# Reviewing a minibinder interface on cytochrome c-551

The binder covered a surface of cytochrome c-551, from Pseudomonadota, made up of a lysine-bearing loop with exposed backbone, the end of the C-terminal helix and an acidic patch. All structures and outcomes here were computed by a prediction model, and none was confirmed by experiment.

Target sequence: MKSLSLLIAVGATVFSMSSMAAPDEDAAMKLAKDSGCTKCHSVDKTKKGPAYQKTAAKFKGKADAESKIYDSLTKPHKVKFEDGTEEEHKLVKSKDEAQIRNLVQWILAQ

Starting binder, 88 residues: SEEEELKRLQEEALAMQQEMAREYNKKSRVLKKKGYSKEERDAIVQAEMAKYPLMPAGNSPEEMEVYNRDLAQIIEGLRPFLPRLRAQ

Co-folded model of the target and the binder:
Amino acid sequence: MKSLSLLIAVGATVFSMSSMAAPDEDAAMKLAKDSGCTKCHSVDKTKKGPAYQKTAAKFKGKADAESKIYDSLTKPHKVKFEDGTEEEHKLVKSKDEAQIRNLVQWILAQ
Amino acid sequence: SEEEELKRLQEEALAMQQEMAREYNKKSRVLKKKGYSKEERDAIVQAEMAKYPLMPAGNSPEEMEVYNRDLAQIIEGLRPFLPRLRAQ
Repeated sequence: MKSLSLLIAVGATVFSMSSMAAPDEDAAMKLAKDSGCTKCHSVDKTKKGPAYQKTAAKFKGKADAESKIYDSLTKPHKVKFEDGTEEEHKLVKSKDEAQIRNLVQWILAQ
Repeated sequence: SEEEELKRLQEEALAMQQEMAREYNKKSRVLKKKGYSKEERDAIVQAEMAKYPLMPAGNSPEEMEVYNRDLAQIIEGLRPFLPRLRAQ
């Protein structure tokens, strides 16, 4: 059965490599920069938005961490700053599920 | 009570996984400063991760059930290695 064998090999190989690897930091940083996230966030220093290390600490051990960060990157919402102003939170400029989830995992690894 | 213990173990496993990922990211950054290519860094980190798996074998309900059943044993088996990763 040619089609069955092909599906098994492709699905198993691609999915396993994607889901088992450590986050690709180079890809995550590129997406964050291209999406404008780094204007408000850095790894270790809070700017207009929290340092990613603070975000990772906030969600440590939380089962809903991935979904909450994913939603923050993909669903329109407003954020309020210390001076009382509000802005629309920037959203990632990718529709590629794997790229977005890699960024989420990279943030959680900080 | 058994449900509460499982939830506690799942939270602990997620926290350990997060800490291990942080240490592997730090290792990759050190290797990058030493001049290793991305392919070399990924291979080194992947090999290290394979020594200390704290992930289910897959995402199916059956695979998750086996993982959850064995989770306390997995956590206790991995607990002594996290300090070693941090010391590297």

At the start, the binder's first helix ran from target Lys60 and Gly61, past target Gln110, to the patch formed by target Asp24, Glu25 and Asp26. Each round altered the best design so far, called the baseline. Residues belong to the binder unless marked as the target's.

## The first helix and the target's C-terminal end

Round 1 put leucine in place of Gln18, arginine in place of Lys38 and phenylalanine in place of Val45. Gln18 had hydrogen-bonded to the backbone of target Gly61 and Leu108, Lys38 had formed a salt bridge with target Asp24, and Val45 had lacked a consistent partner. Predicted binding was reduced. The variant could not be placed reliably, but leucine's inability to form side-chain hydrogen bonds was one plausible cause.

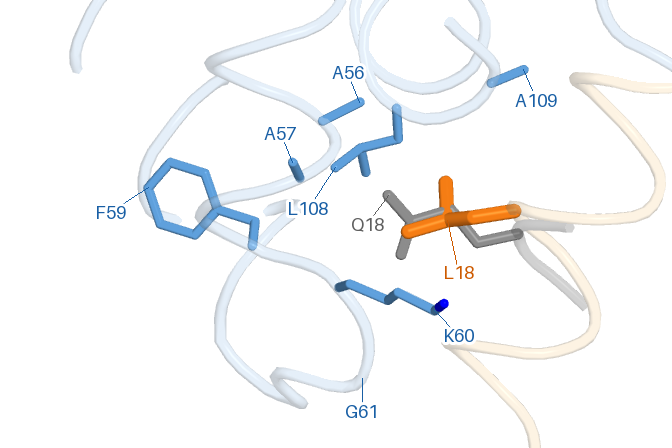
Leucine in place of Gln18, overlaid on the earlier pose near target Gly61 and Leu108, with the old side chain gray, the new one orange and target residues blue. These views use one predicted model apiece and draw its polar contacts as dashes; the text goes by what most predictions agree on, which may be fewer bonds.

Round 2 tried tyrosine in place of Glu11 and arginine in place of both Gln18 and Lys32. Glu11 had grazed target Gly61, Gln18 had made its backbone bonds, and Lys32 had paired with target Asp26. The variant scored below the baseline. Its position was uncertain, though arginine may have been too long to reproduce glutamine's bonding geometry.

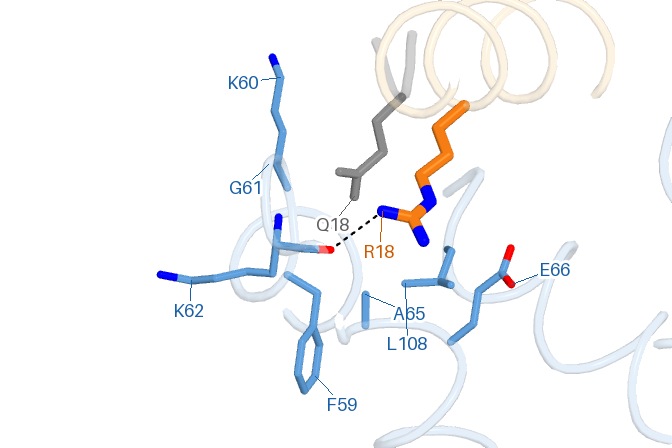
Arginine in place of Gln18, near target Lys60, Gly61 and Leu108.

Round 3 made a single replacement, glutamine in place of Arg22, which had rested against target Gln110 and bonded to its backbone. Predicted affinity increased, and this became the baseline. The binder shifted, Gln22 settled against target Ala109 and Gln110, and Asn25 gained a hydrogen bond to target Gln110. In this setting, the shorter, neutral side chain may have let the helix seat more comfortably.

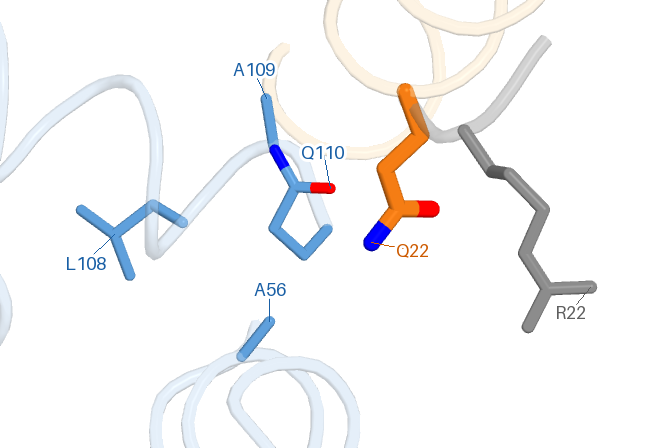
Glutamine in place of Arg22, beside target Ala109 and Gln110.

Round 4 introduced proline in place of Glu11, at the edge of target Gly61, and leucine in place of Met55, a loop residue lying against target Phe15. The pair was predicted to impair binding. Leu55 lost that contact, Gln18 stopped packing against target Leu108, and Arg41 lost its salt bridge to target Asp26. Proline may have distorted the first helix, or leucine may have lacked methionine's reach.

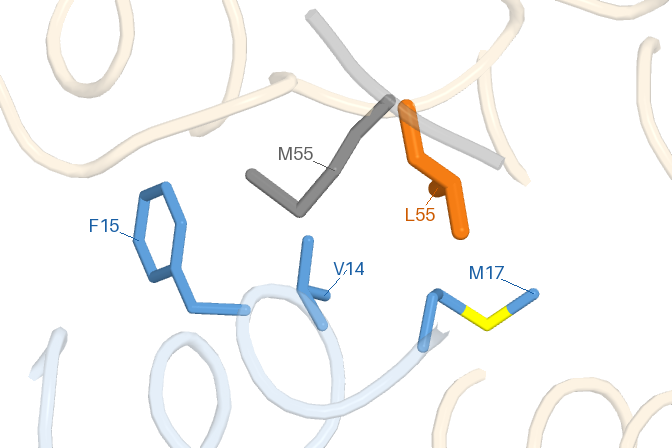
Leucine in place of Met55, near target Val14, Phe15 and Met17.

Round 5 combined glutamine in place of Glu11, tyrosine in place of Gln18 and histidine in place of Arg41. Glu11 had remained peripheral, Gln18 had by now bonded to the backbone of target Ala56, Gly61 and Leu108, and Arg41 had paired with target Asp26. Predicted affinity decreased sharply, and no dependable pose emerged. A bulky ring at position 18 and the loss of a full positive charge at 41 could both have contributed.

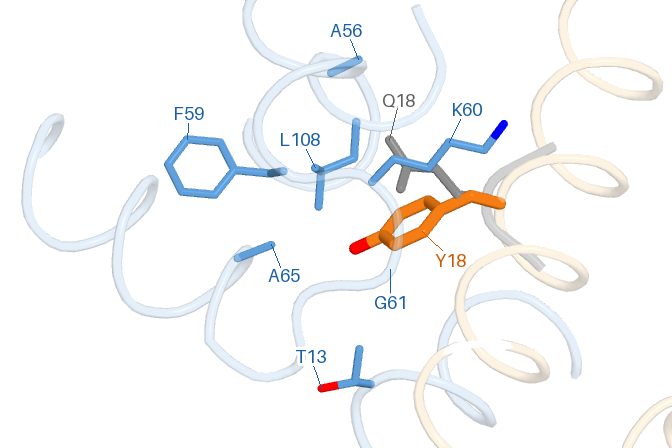
Tyrosine in place of Gln18, overlaid on the earlier pose among target Ala56, Gly61 and Leu108.

Round 6 put leucine in place of Asn25, which had hydrogen-bonded to target Gln110, and proline in place of Gly58, a loop residue with no lasting contact. Predicted binding was improved, and both were kept. Leu25 lay against target Glu25, Trp106 and Ala109, while Gln22 traded its packing for a bond to the backbone of target Gln110. Added nonpolar contact was a likely benefit, although Pro58, still without a partner, may have helped by stiffening the loop.

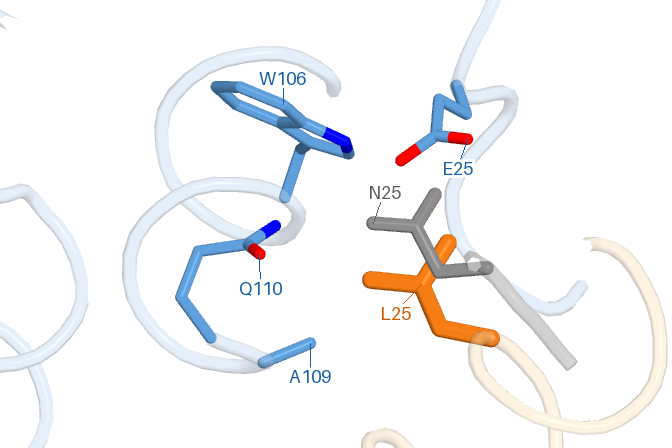
Leucine in place of Asn25, with target Glu25, Trp106 and Ala109.

## Around target Lys60

Round 7 brought aspartate in place of Ala15, lysine in place of Pro56 and glutamine in place of Glu63. Only Ala15 had held a regular contact, with target Lys60. The set was expected to reduce affinity. Asp15 formed a salt bridge with that lysine, but Gln18 and Gln22 lost their backbone bonds to target Gly61 and Gln110, respectively. An exposed ion pair apparently did not make up for the other changes.

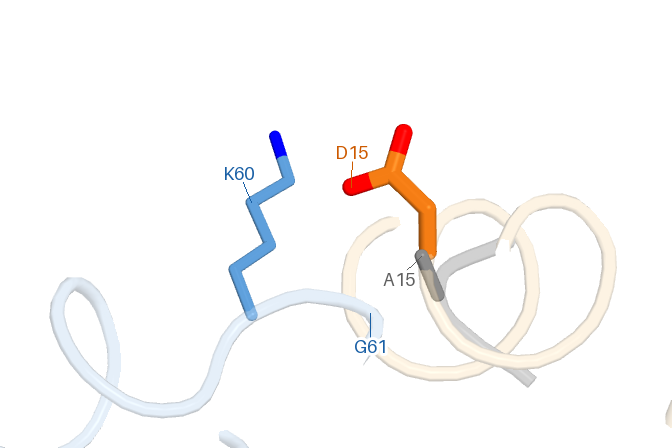
Aspartate in place of Ala15, near target Lys60 and Gly61, with the earlier binder overlaid on the new pose.

Round 8 used histidine in place of Glu19, glutamate in place of Gln22 and leucine in place of Val45. Glu19 had formed a salt bridge with target Lys60, Gln22 had bonded to target Gln110, and Val45 had brushed target Ala22. The variant scored far below the baseline. His19 and Glu22 made only glancing contacts, and Leu25 moved off target Glu25 and Trp106. Losing the salt bridge probably mattered, and the target's terminal carboxylate may have repelled Glu22.

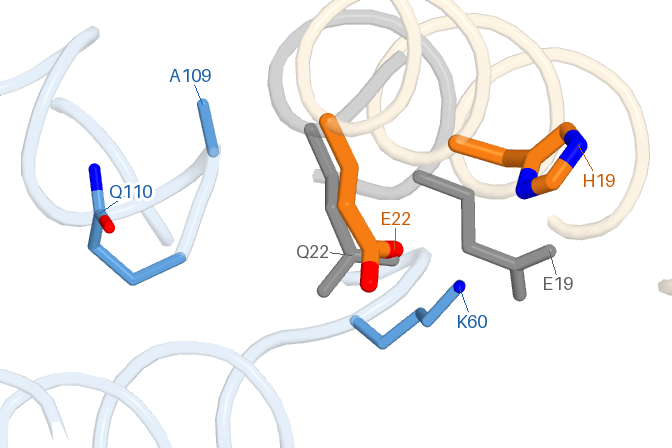
Glutamate in place of Gln22 and histidine in place of Glu19, with target Lys60, Ala109 and Gln110.

## The binder's loop and the target's N-terminal region

Round 9 tested serine in place of Ala57, which had lightly touched target Ser18. Predicted binding was essentially unchanged, so the baseline stood. Ser57 found no stable partner, suggesting that a hydroxyl had little to offer there.

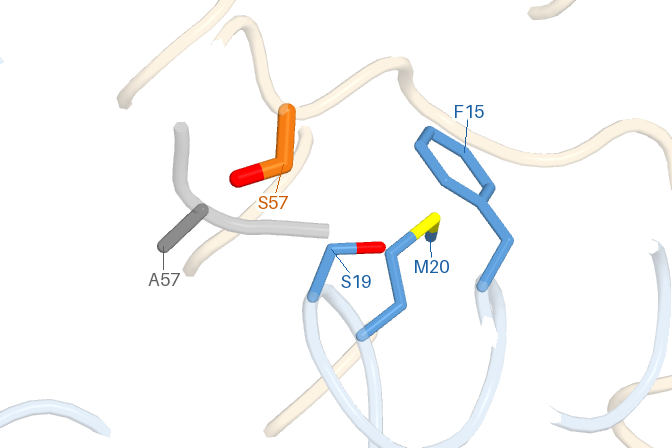
Serine in place of Ala57, near target Phe15, Ser19 and Met20.

Round 10 put isoleucine in place of Lys27, which had no regular contact, and phenylalanine in place of Leu54, which had skimmed target Phe15, Met20 and Ala21. The pair was expected to enhance affinity and was carried forward. Phe54 nestled against target Val14, Met17 and Met20, Ile27 stayed out of the interface, and Leu25 moved onto target Ala22. The ring plausibly suited this nonpolar patch, but its effect was not isolated.

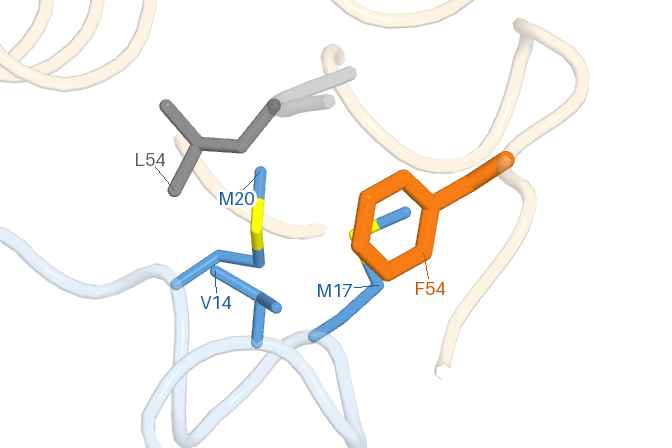
Phenylalanine in place of Leu54, among target Val14, Met17 and Met20, with the earlier binder overlaid on the new pose.

Round 11 tried arginine in place of Gln22, proline in place of Phe54 and glycine in place of Pro58. Gln22 had contacted target Ala109 and Gln110, Phe54 had covered the nonpolar patch, and Pro58 had grazed target Leu7. The variant scored about level with the baseline and was not adopted. Arg22 bonded to the backbone of target Gln110, while both loop positions disengaged. The contacts did not explain the tie, which cautioned against treating any of the replaced residues as essential.

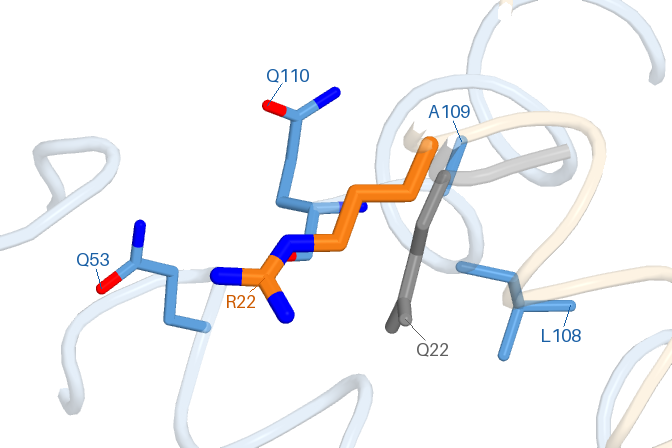
Arginine in place of Gln22, near target Gln53, Ala109 and Gln110.

## Along the first helix

Round 12 placed methionine at one site and asparagine at another, in place of Gln18 and Leu25 respectively. Gln18 had bonded to target Ala56, Gly61 and Leu108, and Leu25 had leaned on target Ala22. Predicted binding was greatly reduced, with no trustworthy pose. Since earlier baselines had tolerated Asn25, the likelier cause was the missing amide at position 18, which methionine's similar length could not replace.

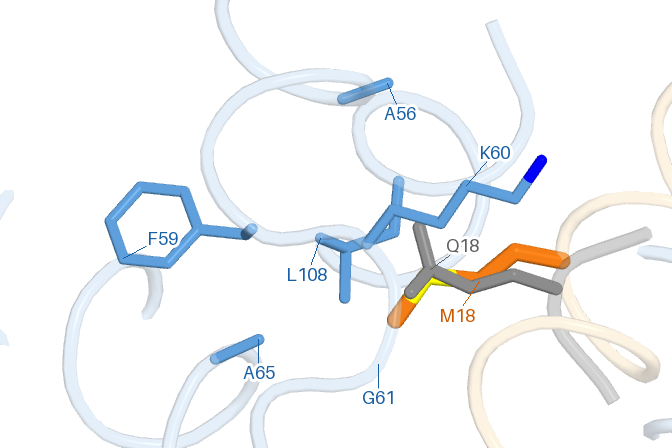
Methionine in place of Gln18, among target Ala56, Gly61 and Leu108.

Round 13 combined glutamine in place of Ala21, glutamate in place of Tyr24 and serine in place of Gln46. Tyr24 had lain against target Ala21 and Ala22. The binder's Ala21 had just reached target Ala109, and Gln46 had brushed target Ser18 and Ala21. The set was predicted to improve binding and entered the baseline. Gln21 and Glu24 hydrogen-bonded to the backbone of target Ser19 and Ala22, respectively, while Ser46 had no fixed partner. Polar side chains probably suited the loop's exposed peptide groups.

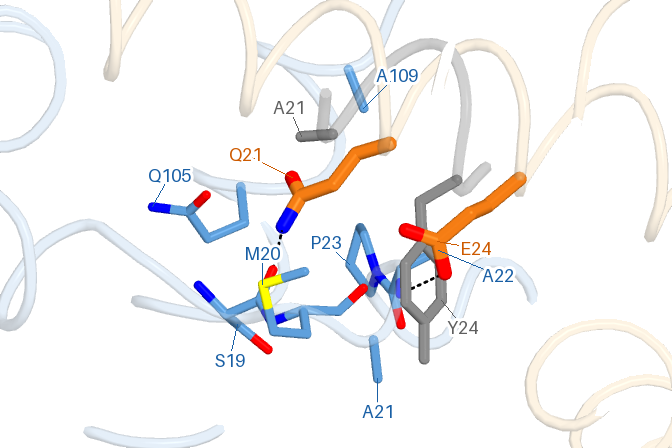
Glutamine in place of Ala21 and glutamate in place of Tyr24, along target Ser19 to Pro23.

Round 14 put tyrosine in place of Glu2, glutamine in place of Glu3 and threonine in place of Leu14. Only Leu14 had engaged the target, at its Gly61 and Ala63. Predicted affinity decreased. Thr14 reached target Gly61 alone, and Gln18 lost its bond to target Ala56. Threonine, shorter and less favorable in a helix, may have given this end of the interface less support.

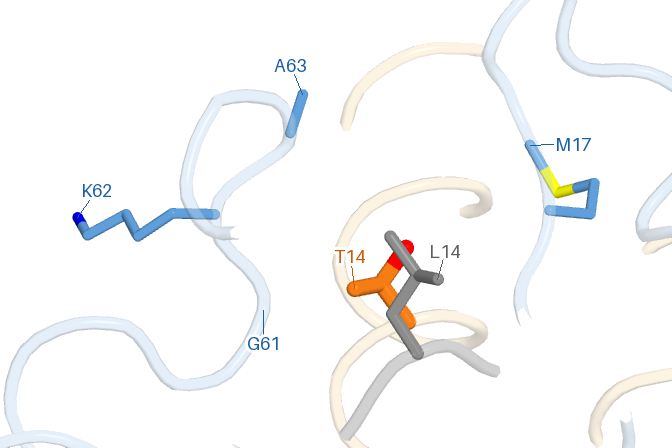
Threonine in place of Leu14, near target Gly61, Lys62 and Ala63.

## The acidic patch and its neighboring loop

Round 15 tested valine in place of Lys32, a salt-bridge partner of target Asp26. The variant scored below the baseline. Val32 made no lasting contact, and Lys38 came away from target Asp24. As a lone replacement, this gave the clearest indication that a long, positive side chain suited the patch.

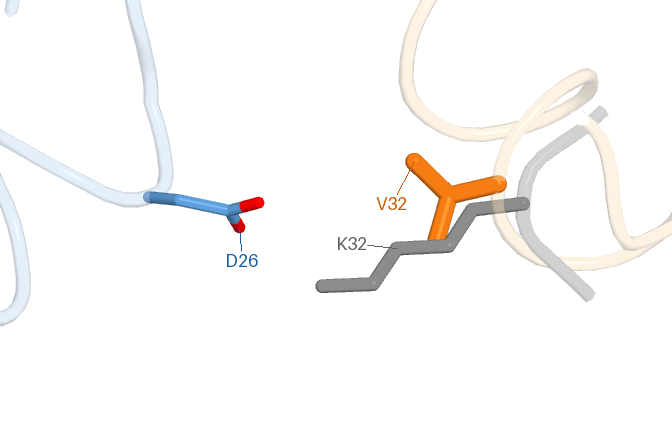
Valine in place of Lys32, with target Asp26.

Round 16 introduced threonine in place of Gln21, which had bonded to target Ser19, and tryptophan in place of Gln22, which had rested on target Ala109 and Gln110. The pair was predicted to impair binding severely. Thr21 gained packing but lacked the backbone bond, Trp22 held only target Gln110, and Glu24 lost its bond to target Ala22. Threonine was perhaps too short, and the large indole may have displaced the helix.

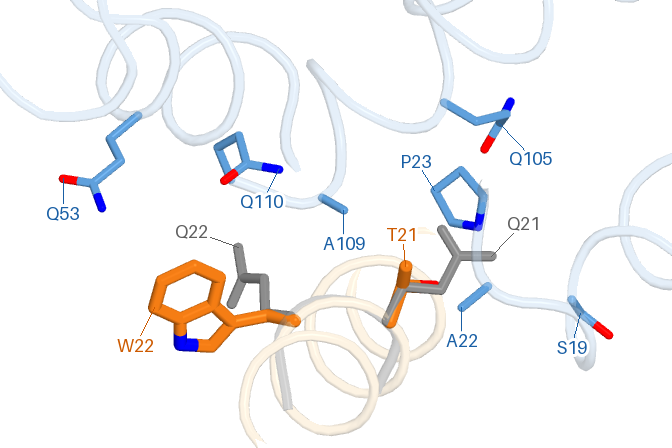
Threonine in place of Gln21 and tryptophan in place of Gln22, with target Ser19, Ala22, Ala109 and Gln110.

Round 17 used glutamine in place of Lys38, then in contact with target Asp24, and leucine in place of Tyr67, which had met target Phe15 from the third helix. Predicted affinity decreased steeply. Gln38 retained its contact and added a bond to the backbone of target Asp26, whereas Leu67 lost its partner. The cost could have come from lost aromatic packing, less positive charge near the acidic patch, or both.

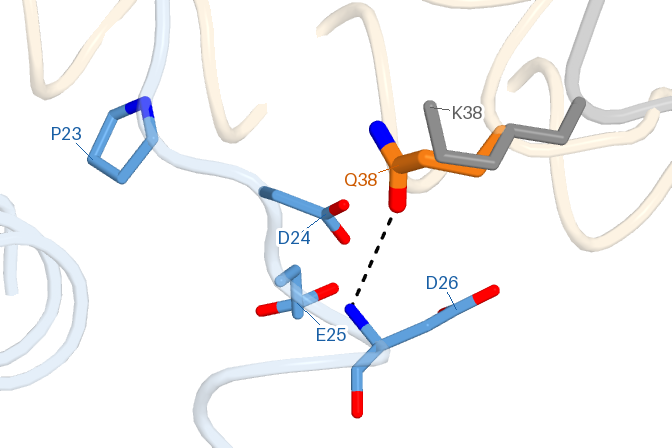
Glutamine in place of Lys38, beside target Asp24, Glu25 and Asp26.

Round 18 put alanine in place of Gln21, tyrosine in place of Glu24 and glycine in place of Pro58. Gln21 and Glu24 had bonded to target Ser19 and Ala22, and Pro58 had come to rest on target Phe15. Predicted binding was reduced. Tyr24 lay against target Ala21 and Ala22, but the backbone bonds, the proline contact and the Arg41 salt bridge were gone. This fitted the interpretation of round 13, without separating the replacements.

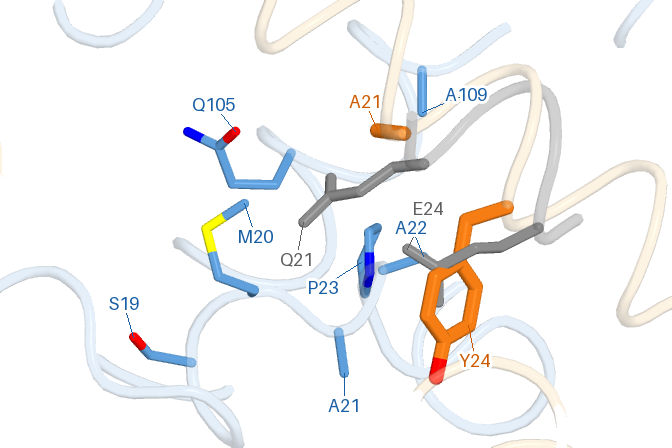
Alanine in place of Gln21 and tyrosine in place of Glu24, along target Ser19 to Pro23.

## The whole interface

The best design came from round 13 and scored far above the start, with a confidently predicted interface. It carried Gln22 from round 3, Leu25 and Pro58 from round 6, Ile27 and Phe54 from round 10, and Gln21, Glu24 and Ser46 from round 13.

Final binder: SEEEELKRLQEEALAMQQEMQQEELKISRVLKKKGYSKEERDAIVSAEMAKYPFMPAPNSPEEMEVYNRDLAQIIEGLRPFLPRLRAQ

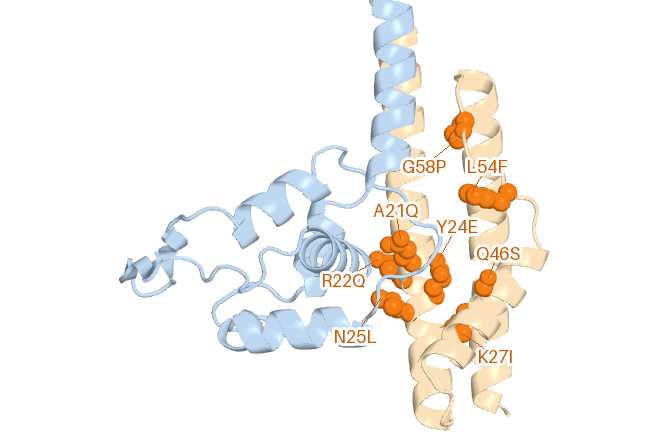
The final complex, with the target pale blue, the binder pale orange and side chains that differ from the start as orange spheres.

## What this target wanted from a binder

The predictions favored a first helix that hydrogen-bonded to exposed target backbone. Gln18 bridged target Ala56, Gly61 and Leu108, and every variant lacking it lost a reliable pose, though each carried other replacements too. Gln21 and Glu24 together extended this pattern to target Ser19 and Ala22. Leucine at positions 14 and 25 supplied nonpolar packing, while position 22 favored glutamine, with arginine tolerated in one later combination.

The preferred designs also matched charges, with Glu19 facing target Lys60 and with Arg29, Lys32, Lys38 and Arg41 around the acidic patch. Pro58 and Tyr67 covered target Phe15, and Phe54 met target Met20, although the evidence for those loop residues was mixed.

The predictions argued against removing the charge at position 32. With less certainty, because the replacements came in groups, they also disfavored replacing Gln18 or Tyr67, neutralizing the other charged contacts, shortening Leu14 or Gln21, putting proline at position 11, and using glutamate or tryptophan at 22. A new contact was no guarantee of better predicted affinity, especially when existing bonds to the target's backbone were lost along the way.